Side-chain replacements in an antibody Fv against a TIGR02647 family protein

The starting design was an antibody Fv modelled against a TIGR02647 family protein from Gammaproteobacteria. All structures and effects on binding here are a prediction model's estimates, and none was measured.

Target sequence: MPYHDNVVDELNLLVKFNLRSMQEGIKVHHDAEISLVEAAERLHSKGMITQIDGGYLTDRGVETAEKAHALVAALEVKMY

Starting design: VH: QITLKESGPTLVKPTQTLTLTCTVSGFSLTSNGVHWIRQPPGKALEWLGVIYPLDYKFYNAAFMSRLTITKDNSKNQVVLTMNNMDPVDTATYYCARSDLTVNGFAYWGQGTLVTVSS VL: DIQMTQSPSSLSASVGDRVTITCKASQDIDHWLAWYQQKPGKAPKLLIYDATKLHTGVPDRFSGSGYGTDFTFTISSLQPEDIATYFCQQSFSRPYTFGQGTKLEIK

The predicted pose of the binder on its target:
Amino acid sequence: MPYHDNVVDELNLLVKFNLRSMQEGIKVHHDAEISLVEAAERLHSKGMITQIDGGYLTDRGVETAEKAHALVAALEVKMY
Amino acid sequence: QITLKESGPTLVKPTQTLTLTCTVSGFSLTSNGVHWIRQPPGKALEWLGVIYPLDYKFYNAAFMSRLTITKDNSKNQVVLTMNNMDPVDTATYYCARSDLTVNGFAYWGQGTLVTVSS
Amino acid sequence: DIQMTQSPSSLSASVGDRVTITCKASQDIDHWLAWYQQKPGKAPKLLIYDATKLHTGVPDRFSGSGYGTDFTFTISSLQPEDIATYFCQQSFSRPYTFGQGTKLEIK
Repeated sequence: MPYHDNVVDELNLLVKFNLRSMQEGIKVHHDAEISLVEAAERLHSKGMITQIDGGYLTDRGVETAEKAHALVAALEVKMY
Repeated sequence: QITLKESGPTLVKPTQTLTLTCTVSGFSLTSNGVHWIRQPPGKALEWLGVIYPLDYKFYNAAFMSRLTITKDNSKNQVVLTMNNMDPVDTATYYCARSDLTVNGFAYWGQGTLVTVSS
Repeated sequence: DIQMTQSPSSLSASVGDRVTITCKASQDIDHWLAWYQQKPGKAPKLLIYDATKLHTGVPDRFSGSGYGTDFTFTISSLQPEDIATYFCQQSFSRPYTFGQGTKLEIK
């Protein structure tokens, strides 16, 4: 399956969460970019974040965010 | 078939260190996190902590000073270490995992009763 | 930490009765609440997740409702095999916390 823009926006939001912090969350304000607001709504409906506008990663959200970080690290080649 | 199984000593003396091993099958520790949860006899379940695939850990602050969770992906083992055991730590200890599609503990080990007494 | 308070602590009902158990969170937990069944000497069994969703293989006489702080678990027609302790769990914020349980007895 190709990566749709919606999936990319969701992955970009997931990797913004700080996995090292036990209680750090994210707030996506209603006047942020519409693609970010809608990505948060979709992540919430998918059970990955605790609130429609961010909050914290659920257990499933942490596991998905870890995979997203690993993919980005593997693909983000900064040679030399 | 996803399974989890706890193993380790069933009797520990006060002040000793408890080490429990959760052996998993049917999934990879590189794909899913494993949680430790205990239940004192006749009391509510208490969440102890979790280790995630990339070794990120969250511990319940009430136990954080004496609790360590580690894993060995190649052995399919998650290890709970709890220092300075006390009689109030007598409980059945479980390892558990959520389902890929739900936020809830869908898979549990059978549990192991650990008694802390002299 | 988020406190989960269940009511009642124990309850006795006849086969065929409708049984209702409530769970109250000390703060808004959205719908990140699960219900478990635990029989003596056994690990908990997940029945309901995300407040209302039936876990795979769970009979449809079990249901959940609620949002925010007040949640309800219902058995529409009690069966003999439903003797157990039932409890809720929030997954909104770590540490995840559990209700103290409701012991359900027949008759």

Numbering runs sequentially along each chain, with no antibody scheme applied. VH sat along a largely acidic target helix. VH His35, Tyr52 and Ser98 hydrogen-bonded to target Asp59, CDR-H1 reached target Glu63 and Lys67, and CDR-H2 covered target Glu66. VL lay mostly over the neighbouring loops, with its Trp32 and Phe92 against target Thr50 and its Arg94 bonded to the backbone of target Leu57.

1. The VH Y52N variant looked like a far worse binder than the starting design in the prediction. In CDR-H2, the tyrosine had hydrogen-bonded to target Asp59 and lain against Asp59, Val62 and Glu63. Asparagine was probably too short to do both jobs, although the variant could not be placed reliably enough to read its contacts. Tyr52 stayed.

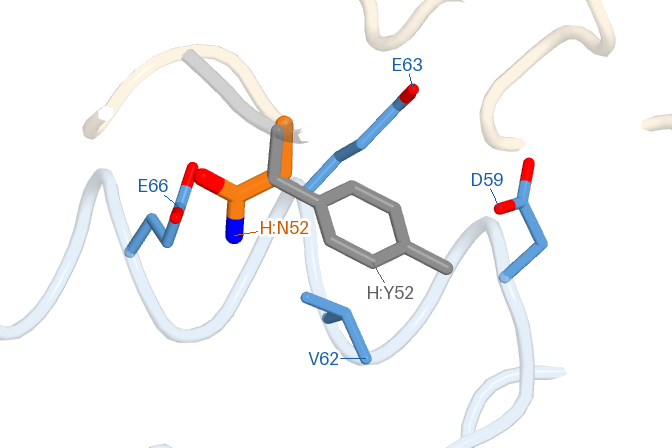
VH Y52N laid onto the earlier design's pose, with the old side chain gray, the new one orange, and target Asp59, Val62, Glu63 and Glu66 blue. In every panel, a dashed line is a polar contact in that particular model; a bond that most other predictions lack is treated as absent in the text.

2. VL S93Q, in CDR-L3, left predicted affinity about level. Neither serine nor glutamine held a consistent contact with the target, and the replacement was dropped.

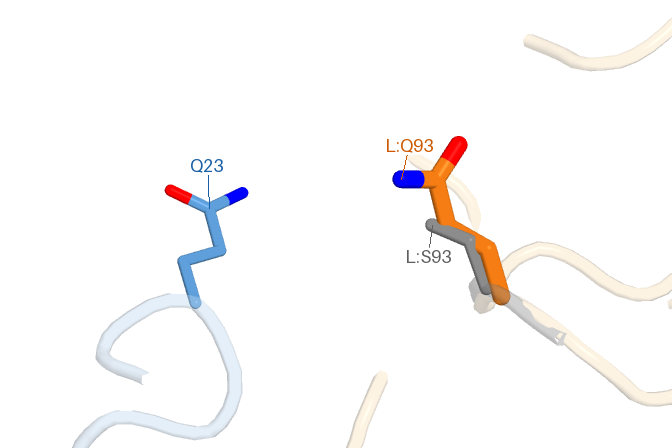
VL S93Q near target Gln23.

3. Variant VL R94I behaved in the model as roughly the starting design's equal. This CDR-L3 position exchanged its hydrogen bond to the target Leu57 backbone for nonpolar contact with target Met22, while VH Asn32 lost its bond to target Glu63. The changes may have cancelled out, and Arg94 stayed.

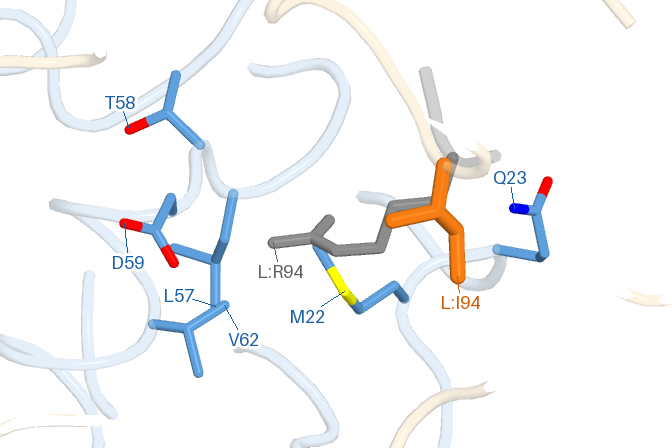
VL R94I with target Met22, Leu57 and Asp59.

4. The computed effect of VH S31F on binding was neutral. The CDR-H1 backbone bond to target Lys67 survived and the new ring rested against that lysine, but this apparently added little. Serine was retained.

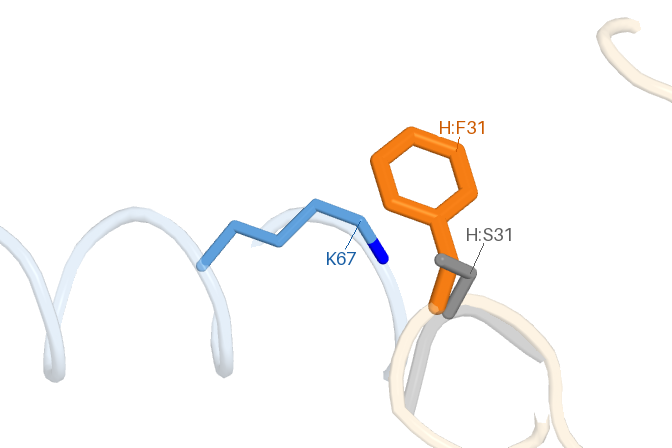
VH S31F beside target Lys67.

5. The VH L54Y variant looked neither better nor worse than the starting design in the model. Tyrosine preserved this CDR-H2 position's backbone bond and contact with target Glu66 and also reached Lys67 and Ala70. Elsewhere, VL Trp32 met target Thr58 and VH Asn32 lost its bond to target Glu63. Covering more surface brought no clear benefit, and leucine stayed.

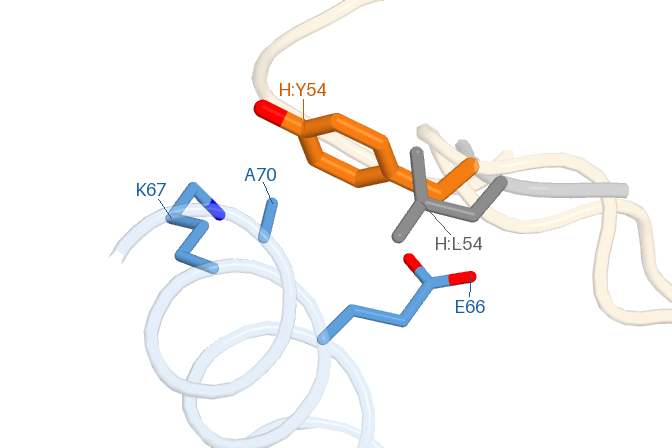
VH L54Y with target Glu66, Lys67 and Ala70.

6. VL S93R gave a large gain in predicted affinity. Where serine had made no lasting contact, arginine lay against target Tyr56, and VL Phe92 joined it there. VH Pro53 and VL Trp32 also gained contacts, although CDR-H1 lost bonds to target Glu63 and Lys67. Since glutamine had not helped, the likely advantage was arginine's longer reach and flat, charged tip, which suits an aromatic ring. This became the best design so far.

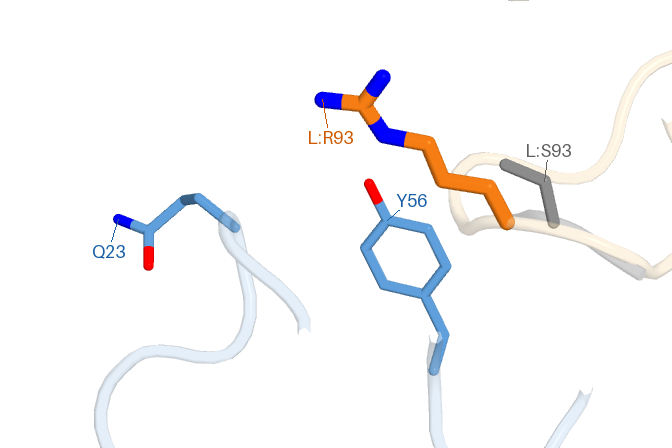
VL S93R with target Gln23 and Tyr56.

7. Variant VL F92L behaved as a severely compromised binder in the prediction. The CDR-L3 phenylalanine had spanned target Thr50, Gln51 and Tyr56, whereas leucine reached only Thr50. That loss may have contributed, though it need not be the whole explanation. Phe92 stayed.

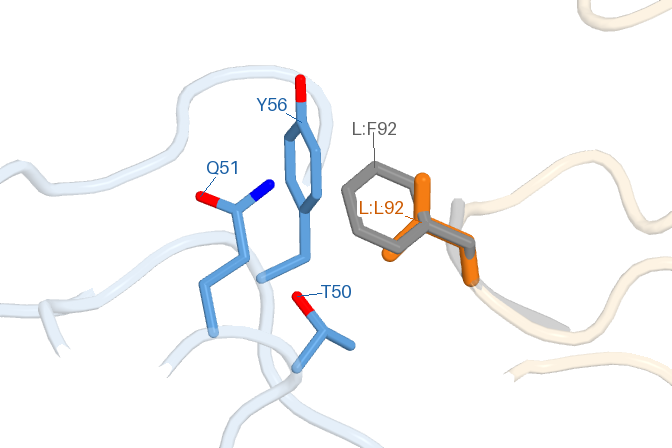
VL F92L with target Thr50, Gln51 and Tyr56.

8. The predicted effect of VH N32K on binding was favorable. By now the CDR-H1 asparagine only grazed target Glu63. Lysine ran alongside that glutamate and formed a salt bridge with it, and VH Tyr52 regained its own contact there. A long, positive side chain plausibly suited this acidic patch, and it was carried forward with VL Arg93.

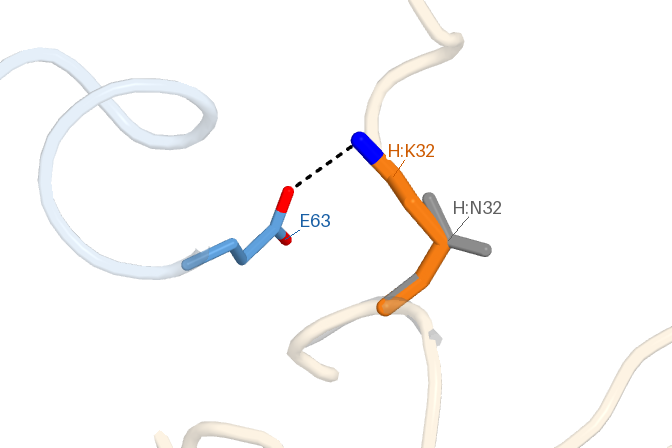
VH N32K beside target Glu63.

9. The modelled VH F58Y variant looked about as good a binder as the best design so far. The CDR-H2 ring still touched target Leu19 and Met22, gaining a hydrogen bond to the Leu19 backbone but losing Val62. A new hydrogen bond often only repays the cost of displacing water, which may have happened here. Phenylalanine was retained.

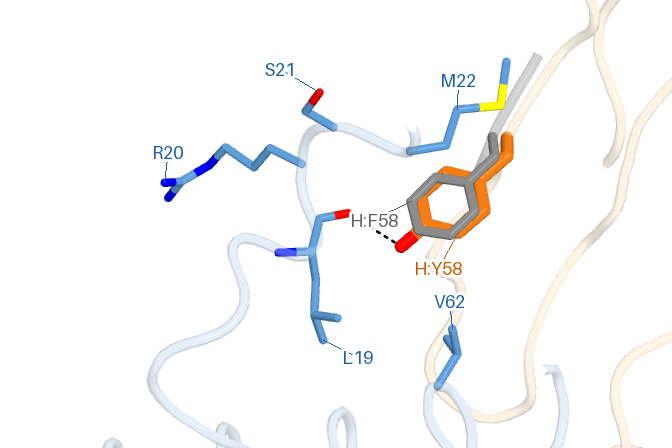
VH F58Y with target Leu19, Met22 and Val62.

10. VH P53K brought a loss in predicted affinity. Proline in CDR-H2 had rested against target Glu63. Lysine kept that contact and bonded to the Glu63 backbone, but also came up against target Lys67. Repulsion between the lysines, or loss of proline's rigidity, may have outweighed the added contacts. Pro53 stayed.

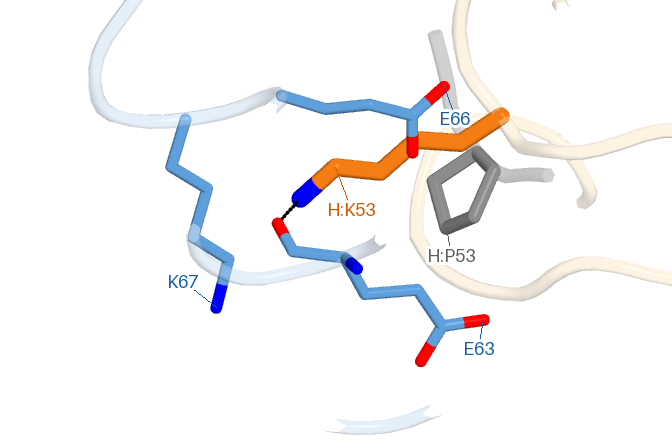
VH P53K with target Glu63, Glu66 and Lys67.

11. Variant VL R93D behaved in the model as a far weaker binder. In the best design so far, arginine lay against target Tyr56 and hydrogen-bonded to both it and the target Gln23 backbone. Aspartate still touched Tyr56 but made neither bond. Although bonds appeared elsewhere, the rest of CDR-L3 loosened: VL Phe92 left target Tyr56, and VL Arg94 and Tyr96 lost their links to target Asp59. A short acid seemed a poor fit for this loop, and Arg93 was kept.

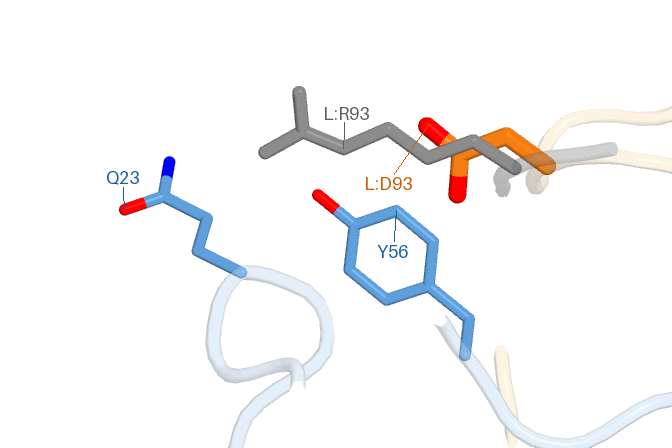
VL R93D with target Gln23 and Tyr56.

12. The effect of VH Y56T on computed binding was favorable. The CDR-H2 tyrosine had leaned on target Leu19 and Glu66. Threonine instead touched target Val62 and hydrogen-bonded to Glu66 through both side chain and backbone. Its compact shape probably let the loop present those donors to the acid. The replacement joined the best design so far.

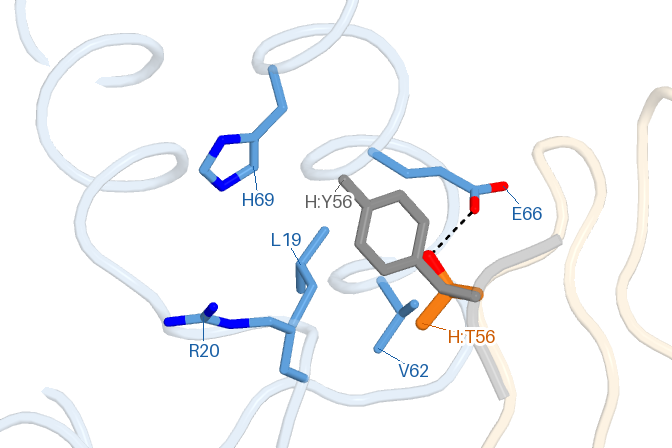
VH Y56T with target Leu19, Val62 and Glu66.

13. The VL F92G variant looked like neither a better nor a worse binder in the prediction. Glycine only skimmed target Thr50 and Tyr56, and VL Arg93 and VH Ser98 lost hydrogen bonds. Meanwhile VH Asp55 and Thr56 gained contacts with target Glu66, perhaps compensating. The contacts did not explain why glycine was tolerated when leucine, in an earlier background, was not. Phe92 stayed.

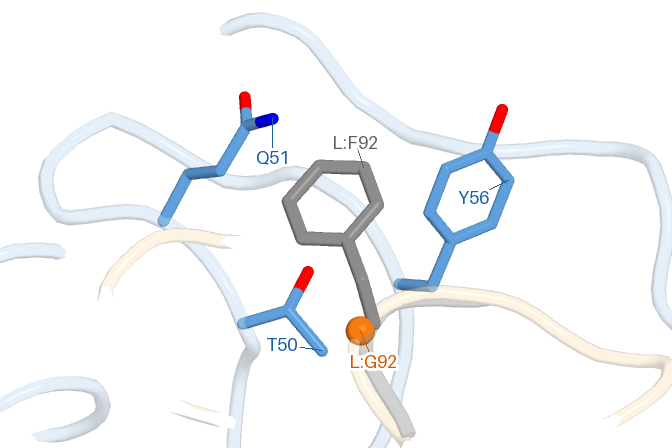
VL F92G with target Thr50, Gln51 and Tyr56.

14. VH Y52G caused a large loss in predicted affinity. Glycine gave up the hydrogen bond to target Asp59 and the ring's contacts along the helix, merely brushing Glu66. VH Ser98 also let go of target Asp59, and VH Thr56 of target Val62. Together with the asparagine result, this suggested that small residues could not stand in for Tyr52, which was kept.

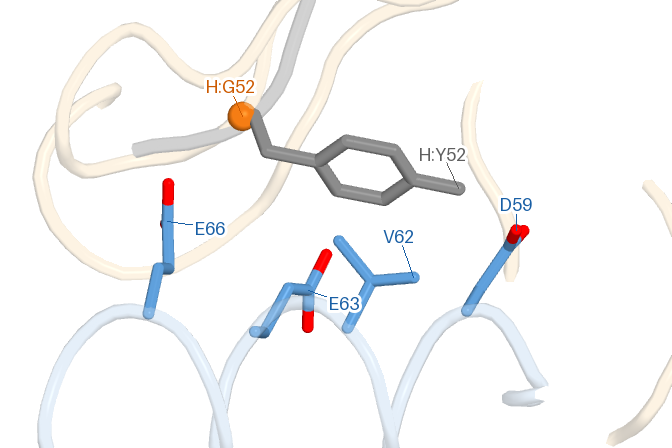
VH Y52G with target Asp59, Val62, Glu63 and Glu66.

15. Variant VH F58M behaved in the model much like the best design so far. Methionine held on to target Met22 and Val62 while giving up Leu19 and Ser21. As with tyrosine, a sizeable side chain covering Met22 appeared sufficient. The replacement was not adopted.

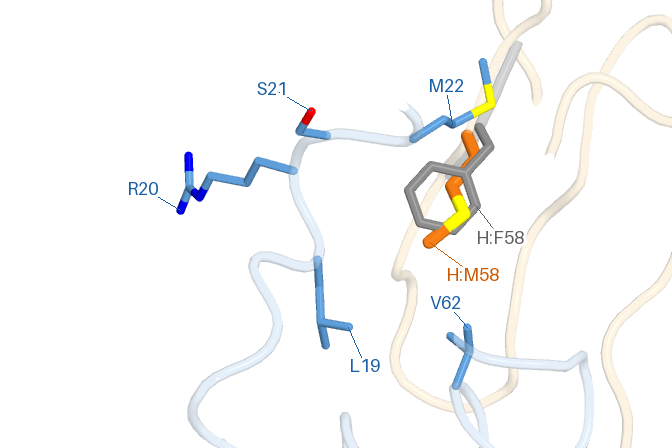
VH F58M with target Leu19, Ser21, Met22 and Val62.

16. The predicted effect of VH S31D on binding was neutral. Serine and aspartate alike made only glancing contact with target Glu63, so the added charge was presumably too peripheral to matter. Ser31 stayed.

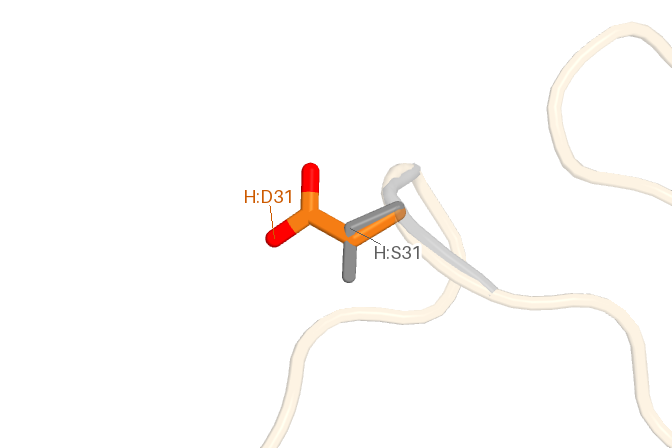
VH S31D, with no target residue close enough to be drawn.

The best design overall combined VL S93R, VH N32K and VH Y56T. It was predicted to bind far better than the start, and its interface was modelled with confidence.

Final design: VH: QITLKESGPTLVKPTQTLTLTCTVSGFSLTSKGVHWIRQPPGKALEWLGVIYPLDTKFYNAAFMSRLTITKDNSKNQVVLTMNNMDPVDTATYYCARSDLTVNGFAYWGQGTLVTVSS VL: DIQMTQSPSSLSASVGDRVTITCKASQDIDHWLAWYQQKPGKAPKLLIYDATKLHTGVPDRFSGSGYGTDFTFTISSLQPEDIATYFCQQSFRRPYTFGQGTKLEIK

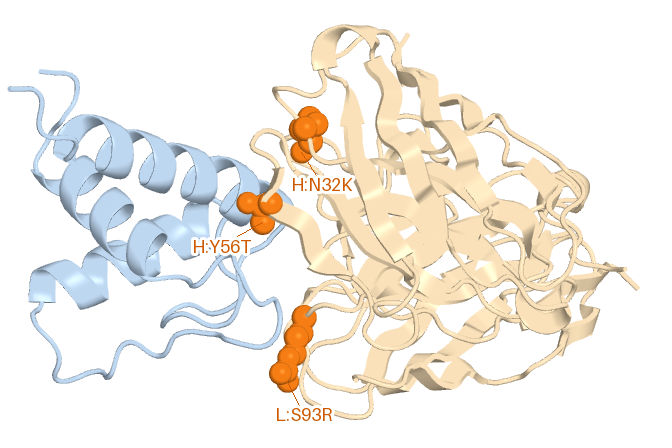
The final complex, with the target pale blue, the binder pale orange, and the side chains from VH N32K, VH Y56T and VL S93R as orange spheres.

On this target, the predictions favored meeting the acidic helix with hydrogen-bond donors and well-placed positive charge: tyrosine at VH 52 against target Asp59 and Val62, lysine at VH 32 for target Glu63, and a compact threonine at VH 56 for target Glu66. On the adjoining loops, they favored arginine at VL 93, reaching target Tyr56 and the Gln23 backbone. VH 58 accepted an aromatic ring or methionine over target Met22, while extra bulk at VH 31 or 54 brought no clear gain.

The predictions argued against small residues at VH 52, an acid at VL 93, and lysine at VH 53, where target Lys67 interrupts the acidic surface. At VL 92 they favored phenylalanine over leucine, although the tolerance of glycine left no simple rule about size.